# An Antibody Fv Against Polyporales Acylphosphatase

The target is an acylphosphatase from Polyporales.

Target sequence: MTIRTVDFRVKGKVQGVFFRAFARDLAHQHGIVGWVKNDPSGDVVGTAQGSPDALEKFKEGLQKGPEHARVTGVEFTNEASLDRPQFQDFEKVRNPRPS

Starting antibody, with each chain numbered sequentially from its own first residue: VH: QVQLQQSGAELVKPGASVKISCKASGVTFTISSVNWVKQRPGKGLEWIGQIWPGSGITNYNGKFKGKATLTADKSSSTAYMQLSSLSSEDSAVYFCARDSYSYGKKPSYYWGQGTSVTVSS VL: DIQMTQTTSSLSASLGDRVTISCRASQDVDFELNWYQQKPDGTVKLLIYYASFLFSGVPSRFSGSGSGTDYSLTISNLEQEDIATYFCQQYWSSPRTFGGGTKLEIK

The predicted pose of the binder on its target:
Amino acid sequence: MTIRTVDFRVKGKVQGVFFRAFARDLAHQHGIVGWVKNDPSGDVVGTAQGSPDALEKFKEGLQKGPEHARVTGVEFTNEASLDRPQFQDFEKVRNPRPS
Amino acid sequence: QVQLQQSGAELVKPGASVKISCKASGVTFTISSVNWVKQRPGKGLEWIGQIWPGSGITNYNGKFKGKATLTADKSSSTAYMQLSSLSSEDSAVYFCARDSYSYGKKPSYYWGQGTSVTVSS
Amino acid sequence: DIQMTQTTSSLSASLGDRVTISCRASQDVDFELNWYQQKPDGTVKLLIYYASFLFSGVPSRFSGSGSGTDYSLTISNLEQEDIATYFCQQYWSSPRTFGGGTKLEIK
Repeated sequence: MTIRTVDFRVKGKVQGVFFRAFARDLAHQHGIVGWVKNDPSGDVVGTAQGSPDALEKFKEGLQKGPEHARVTGVEFTNEASLDRPQFQDFEKVRNPRPS
Repeated sequence: QVQLQQSGAELVKPGASVKISCKASGVTFTISSVNWVKQRPGKGLEWIGQIWPGSGITNYNGKFKGKATLTADKSSSTAYMQLSSLSSEDSAVYFCARDSYSYGKKPSYYWGQGTSVTVSS
Repeated sequence: DIQMTQTTSSLSASLGDRVTISCRASQDVDFELNWYQQKPDGTVKLLIYYASFLFSGVPSRFSGSGSGTDYSLTISNLEQEDIATYFCQQYWSSPRTFGGGTKLEIK
């Protein structure tokens, strides 16, 4: 089975709207591993890895977003094939609190 | 309309096993998780674990590893929880619940009616 | 495990009142907190998800607020049907954990 990896950046009204939990649920639904976090830019960013078919469904879900989000665009970069996944699960990453 | 129908009450002896079912209707079974929750009389709620029927992924509360086993049958849209080596501590009402935000942007948050398990000597 | 604390175990209030139920997490749960209603017959329904989003079909007299470790459910204009026990639940980390519940009675 071919494993693909992609980096993603979700733009729009996408923070404070449940997006990270939505992405984790979407990943679990399709068997995707990786991570997601809120970027200081206001975007939601991460890495997703899985089969080509699962990754396409994950990409489609990111473009829709959860009910309260307004997705204006999604950038996919660094797409490549892997011999094996680099993550065991899909994790939400907490932003560092300002200090 | 979304419904979760759980199997009926169980009266069982210590040391036995029981398997509780949770049948989903009114929505596609594979697009949400099924979570299981324990409630003892007069006690709070404890999350047992979840299963994602679409991928087969399970996550367990460590307190219930070895006690509970979660499975799902996509053809019948039914999730199952098996409880093994029953003791009086396992007497409780057990709920299944669907918990997902990926279904067409709409959240999917519904609970079954509960299944009472009574372990008697 | 993240411990969820509801310090008030029961409340008594009058029809039409406004009540606030508090929930504190032992760690920051970053708004990943639900509020559930359990009726006396045992049925459980979601009221609020992601700390403040009203679930479909839930009356607007229910609202949620808070951040970090401190969250609240507010019920305004209490009605007879609001007799129930209210639970918070975090889902930031596994295992998901519930508060001990707050039983609401109406005089």

The structures and binding outcomes below are all computational estimates based on predicted interfaces, and none has been measured.

## Heavy CDR-H2 around target H28

Q: Heavy I57 sits in CDR-H2 and packs against target H28. What does the mutation I57V do?

A: Computed binding goes up, and this becomes the best design so far. V57 itself makes only light contact with H28 and G31, but its neighbours do more: heavy S55 now packs against H30, and heavy Y103 packs against L26 and hydrogen-bonds to H30. Heavy Y101 loses its packing on F18. Valine is slightly smaller than isoleucine, and the likely benefit is that less bulk here lets the surrounding residues settle closer to the target.

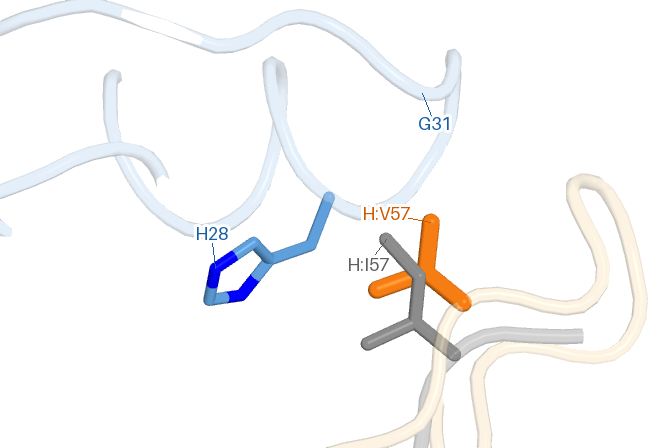
Close-up of heavy I57V, with the old side chain in gray, the new one in orange and target residues H28 and G31 in blue. Dashes in these pictures mark polar contacts in a single prediction; the text counts only contacts that most of the models share.

Q: The next round pairs heavy S55F with heavy V57I, both in CDR-H2. S55 uses its side chain to hydrogen-bond to the backbone of H28 and also packs on H30, while V57 lightly touches H28 and G31. How does the pair fare?

A: It is predicted to bind far worse, so the V57 design stays in place. The model no longer settles on a trustworthy arrangement, which leaves no reliable new contacts to describe. I57 was present in the starting design alongside S55, and that interface was well defined, so F55 is the likelier source of the trouble. Phenylalanine is much larger than serine and cannot form serine's side-chain hydrogen bond.

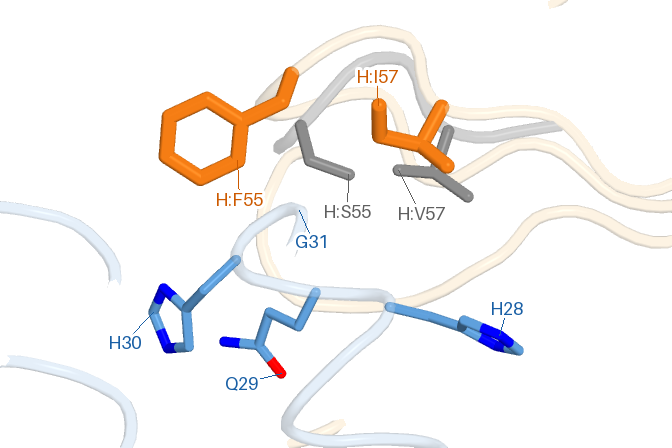
Close-up of heavy S55F and V57I, laid onto the earlier design's pose, with target residues H28, Q29, H30 and G31.

## Heavy CDR-H3 and its neighbours

Q: Heavy I31, in CDR-H1, lightly touches Q29. Heavy Y103, in CDR-H3, packs on L26, G61 and K64 and hydrogen-bonds to H30. What follows from I31Y together with Y103R?

A: The pair is predicted to be harmless, with binding about level, and the best design so far is unchanged. Y31 still only brushes Q29. R103 keeps its packing on G61 and K64 and gains a salt bridge with E60, but gives up L26 and H30. The new charge pairing may roughly offset what the tyrosine provided, though the two mutations were not tested apart.

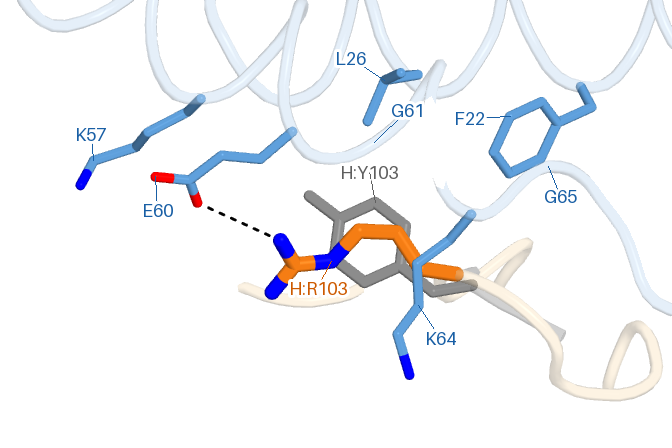
Close-up of heavy Y103R, with target residues F22, L26, K57, E60, G61, K64 and G65.

Q: Heavy K106, also in CDR-H3, packs on the acidic residue E67. Does K106R change anything?

A: Hardly: computed binding stays about the same, and the mutation is not carried forward. R106 packs on E67 as the lysine did and adds a salt bridge with it. Both side chains are positively charged and suit an acidic neighbour, which probably explains why the exchange matters so little.

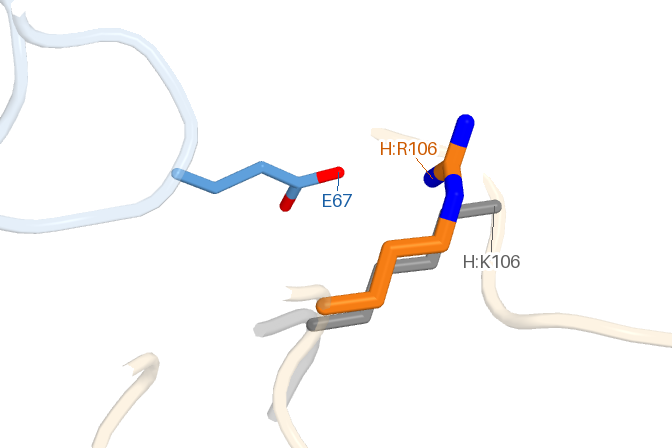
Close-up of heavy K106R, with target residue E67.

Q: Now heavy V57L is combined with light F31I. V57 makes light contact with H28 and G31, and light F31, in CDR-L1, packs on F18. Where does this lead?

A: The modelled interface deteriorates, and the best design so far stands. L57 packs on H28 and light I31 still packs on F18, so both positions keep a target contact. The visible loss is elsewhere, where heavy Y103 no longer packs on L26. Leucine is bulkier than valine, which may disturb the neighbouring residues, but the light-chain mutation could share the blame.

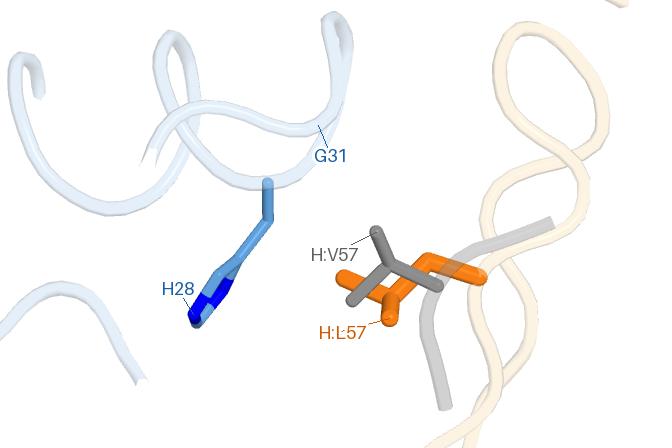
Close-up of heavy V57L, with target residues H28 and G31.

Q: Heavy Y101, in CDR-H3, packs on F22 and P66. What if it becomes isoleucine, Y101I?

A: Computed binding goes up, and I101 joins V57 in the best design so far. The new side chain packs on F22, D25, L26 and Q29. There are costs: heavy Y103 loses its hydrogen bond to H30, light E32 loses a salt bridge with R24, and heavy D99 comes close to D25, which has the same charge. The gain probably reflects a compact, greasy side chain suiting the hydrophobic residues F22 and L26.

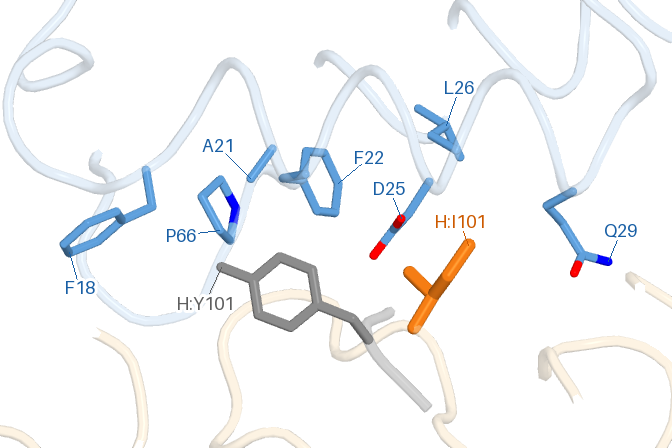
Close-up of heavy Y101I, with target residues F18, A21, F22, D25, L26, Q29 and P66.

## Heavy CDR-H1 and the light chain

Q: Heavy T30, in CDR-H1, hydrogen-bonds to Q29 through its backbone, and heavy N59, in CDR-H2, lightly touches H28 and D89. What do T30Q and N59R do together?

A: They are expected to hurt, and neither is kept. R59 packs on H28 and forms a salt bridge with D89, yet Q30 has no lasting contact with the target, and heavy V57 loses its packing on H28. On the light chain, E32 regains a salt bridge with R24, while R96 comes near that same arginine, like charge facing like. The added salt bridges apparently do not repay these losses, and the pair leaves open which mutation does the harm.

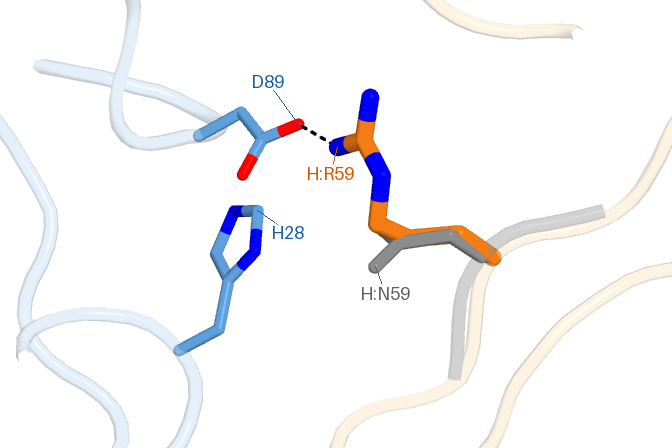
Close-up of heavy N59R, with target residues H28 and D89.

Q: Light Y49 is a framework residue that packs on E67 and hydrogen-bonds to it. How does the interface take Y49H?

A: Badly, according to the model: computed binding goes down sharply, and Y49 remains. H49 packs on F18 instead, and the link to E67 is gone. Some contacts appear elsewhere, including a salt bridge between light D28 and R94 and packing of light E32 on K92, while light F31 loses F18. Since this is a single mutation, the drop belongs to it, and the lost tyrosine contact with E67 is the likeliest reason.

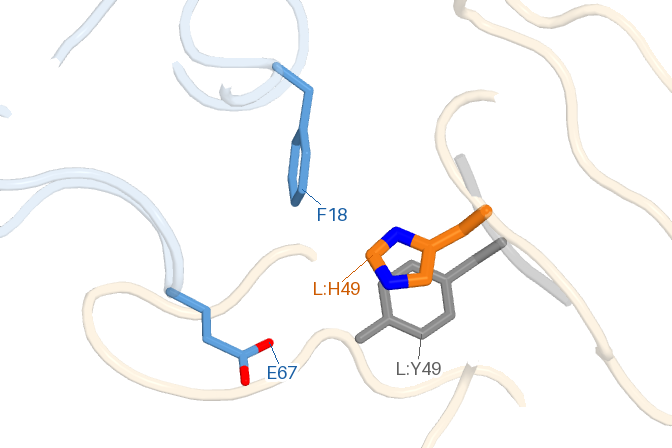
Close-up of light Y49H, with target residues F18 and E67.

Q: Heavy S55 hydrogen-bonds through its side chain to the backbone of H28 and packs on H30. Light Y50, in CDR-L2, packs on F18. What is the effect of S55H with Y50W?

A: The pair is predicted to bind far worse and is set aside. H55 still packs on H30 but loses the hydrogen bond to H28, while W50 packs on both F18 and A21. Heavy V57 loses H28, heavy I101 loses Q29, and the backbone pairing between heavy G104 and G65 disappears. Both replacements are larger than the originals, and the added bulk may be what disrupts the surroundings, but their effects cannot be separated.

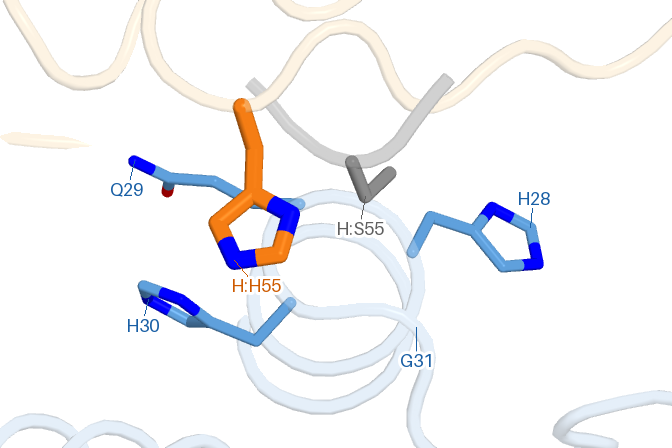
Close-up of heavy S55H, with target residues H28, Q29, H30 and G31.

Q: Heavy S32, in CDR-H1, just grazes Q29, and light R96, in CDR-L3, has no lasting contact with the target. What comes of S32G plus R96Y?

A: The modelled interface improves, and both mutations enter the best design so far. G32 hydrogen-bonds to Q29 through its backbone, light Y96 packs on R24, and heavy K106 gains a salt bridge with E67. Replacing a positive residue near R24 with an uncharged aromatic one probably helps, but the glycine may deserve part of the credit.

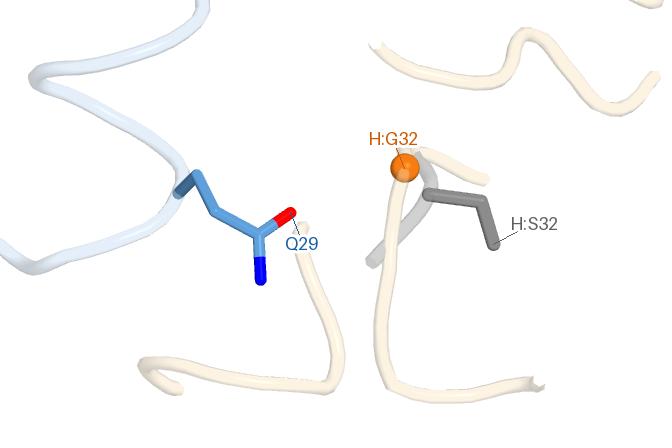
Close-up of heavy S32G, with target residue Q29.

## Across both chains

Q: Heavy I101 packs on F22, D25 and Q29, and heavy K106 packs on E67 and forms a salt bridge with it. What happens with I101L and K106F?

A: Computed binding holds about level, and the best design so far does not change. That is puzzling, because neither L101 nor F106 keeps a steady contact with the target. The contacts do not explain the result, so it is weak evidence that either replacement is a true equivalent.

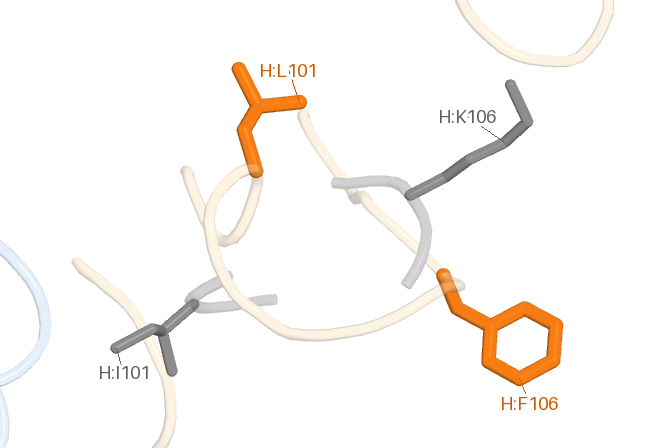
Close-up of heavy I101L and K106F, with the old binder laid onto the new pose and no target residue close enough to be drawn.

Q: Heavy T58, in CDR-H2, has no steady target contact, while light F31 packs on F18. How does T58I with F31G turn out?

A: The pair is predicted to be helpful and becomes the best design so far. I58 still has no steady contact, G31 only skims F18, and light E32 now packs on A21. A large side chain at light position 31 is evidently not required, but the contacts do not show where the gain comes from or how the two mutations share it.

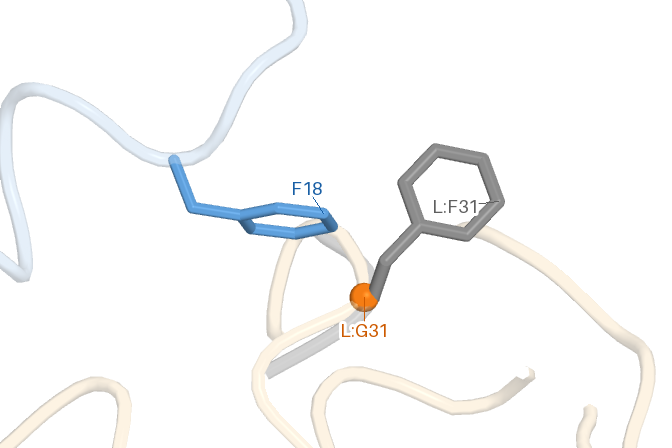
Close-up of light F31G, with target residue F18.

Q: Heavy V57 now packs on H28. Light W92, in CDR-L3, packs on R20, K92 and R94, and its backbone hydrogen-bonds to R24 and K92. What do V57Q and W92Q bring?

A: A large loss: computed binding goes far down, and both original residues stay. Q57 packs on H28 and hydrogen-bonds to it, but light Q92 keeps only the backbone bond to K92. Contacts from heavy W52 to D25, light Q27 to R94 and light E32 to A21 vanish too. Losing a broad aromatic side chain among three positively charged residues is a likely cause, though V57Q may contribute.

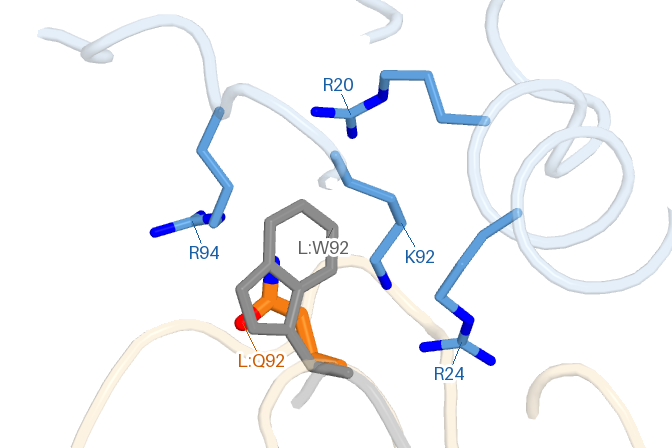
Close-up of light W92Q, with target residues R20, R24, K92 and R94.

Q: What if heavy S55, with its side-chain hydrogen bond to the backbone of H28 and its packing on H30, becomes asparagine, S55N?

A: Computed binding again goes down by a large margin, and S55 is retained. N55 hydrogen-bonds to the backbone of both H28 and Q29, one partner more than serine had. The packing on H30 is lost, however, as are those of heavy V57 on H28 and light Y96 on R24. Asparagine is polar but larger than serine, so size may matter here as much as hydrogen bonding.

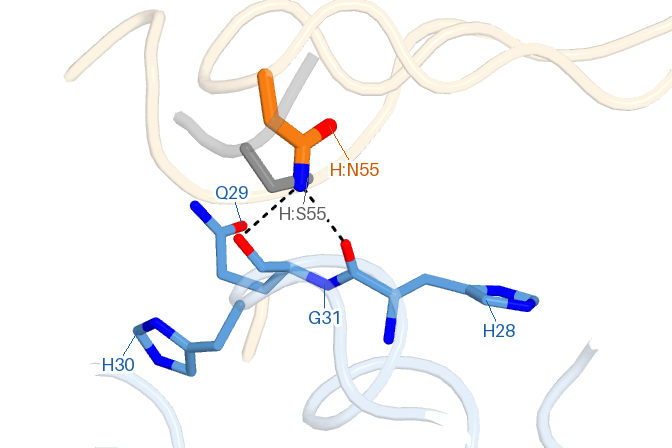
Close-up of heavy S55N, with target residues H28, Q29, H30 and G31.

Q: Heavy K106 packs on E67 and holds a salt bridge with it. Is that charge needed, or will K106S do?

A: The serine is predicted to be harmless, with binding about the same, and the best design so far keeps its lysine. S106 hydrogen-bonds to E67, and light Y91 gains packing and a hydrogen bond with D25. A polar contact with E67 seems able to stand in for the charged one.

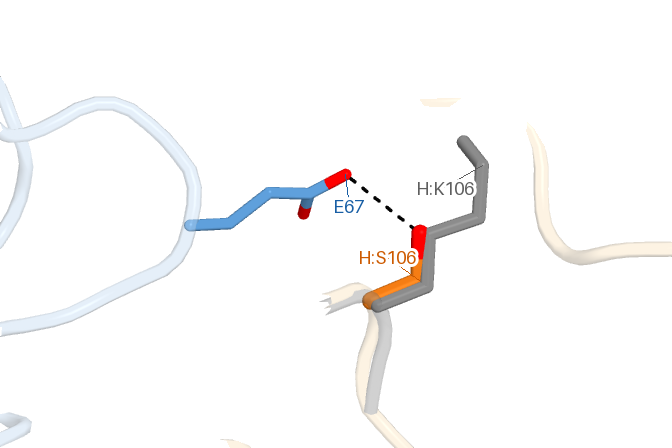
Close-up of heavy K106S, with target residue E67.

Q: One round joins heavy S55W to heavy K105R. S55 makes its usual contacts with H28 and H30, and K105, in CDR-H3, lightly touches E67. What is the result?

A: The modelled interface deteriorates, and neither mutation is adopted. W55 packs on Q29, H30, G31 and A54, while R105 touches E67 no more firmly than the lysine did. Serine's hydrogen bond to H28 is gone, and light Y96 loses R24. More packing at position 55 does not appear to make up for the lost bond, with the caveat that two mutations changed at once.

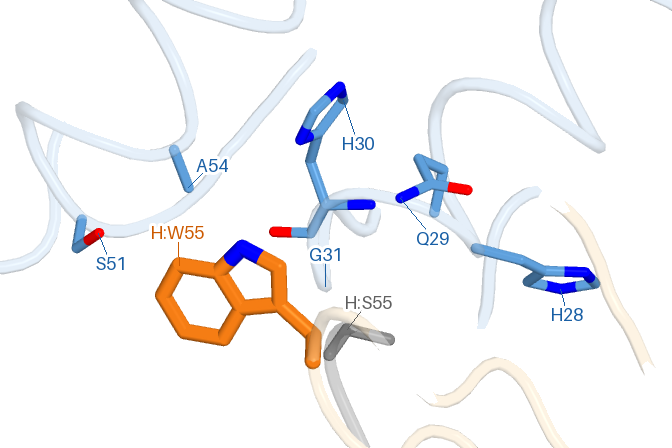
Close-up of heavy S55W, with target residues H28, Q29, H30, G31, S51 and A54.

## The final design

The overall best is the design carrying heavy S32G, I57V, T58I and Y101I with light F31G and R96Y. It is predicted to bind far better than the starting antibody.

Final sequence: VH: QVQLQQSGAELVKPGASVKISCKASGVTFTIGSVNWVKQRPGKGLEWIGQIWPGSGVINYNGKFKGKATLTADKSSSTAYMQLSSLSSEDSAVYFCARDSISYGKKPSYYWGQGTSVTVSS VL: DIQMTQTTSSLSASLGDRVTISCRASQDVDGELNWYQQKPDGTVKLLIYYASFLFSGVPSRFSGSGSGTDYSLTISNLEQEDIATYFCQQYWSSPYTFGGGTKLEIK

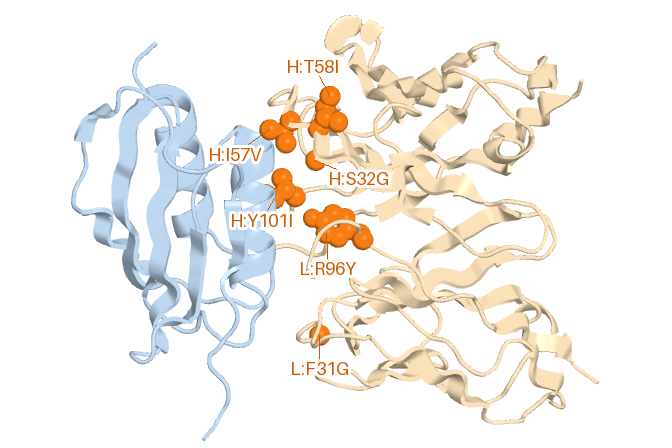
The whole final complex, with the target in pale blue, the binder in pale orange and the side chains that differ from the start as orange spheres.

## What this target wants from a binder

Q: Which heavy-chain positions carry the interface, and what do they need?

A: The predictions favor a small serine at 55, beside H28 and H30. Phenylalanine, histidine, asparagine and tryptophan all do worse there, although only asparagine was tried alone. At 57 they favor compact valine: it beats isoleucine directly, while leucine and glutamine appear only in losing pairs. At 101, isoleucine beats tyrosine among F22, D25 and Q29. Position 106, facing E67, is forgiving, since lysine, arginine and serine come out about equal.

Q: And the light chain?

A: The predictions favor keeping tyrosine at 49 for its contact with E67. They also favor tryptophan at 92 among R20, K92 and R94, though its replacement was tested only in a pair. Tyrosine at 96, near R24, and glycine at 31 each arrived with a heavy-chain mutation, so their own shares remain uncertain.

Q: What is best avoided?

A: The predictions speak against bulk at heavy 55 and against trading light Y49 for histidine. They also suggest that a new salt bridge or hydrogen bond is no guarantee of a gain if neighbouring contacts are lost, as N59R with T30Q and S55N both show. One blemish remains in the final model: heavy D99 lies near D25, two negative charges close together, and no round tests a change there.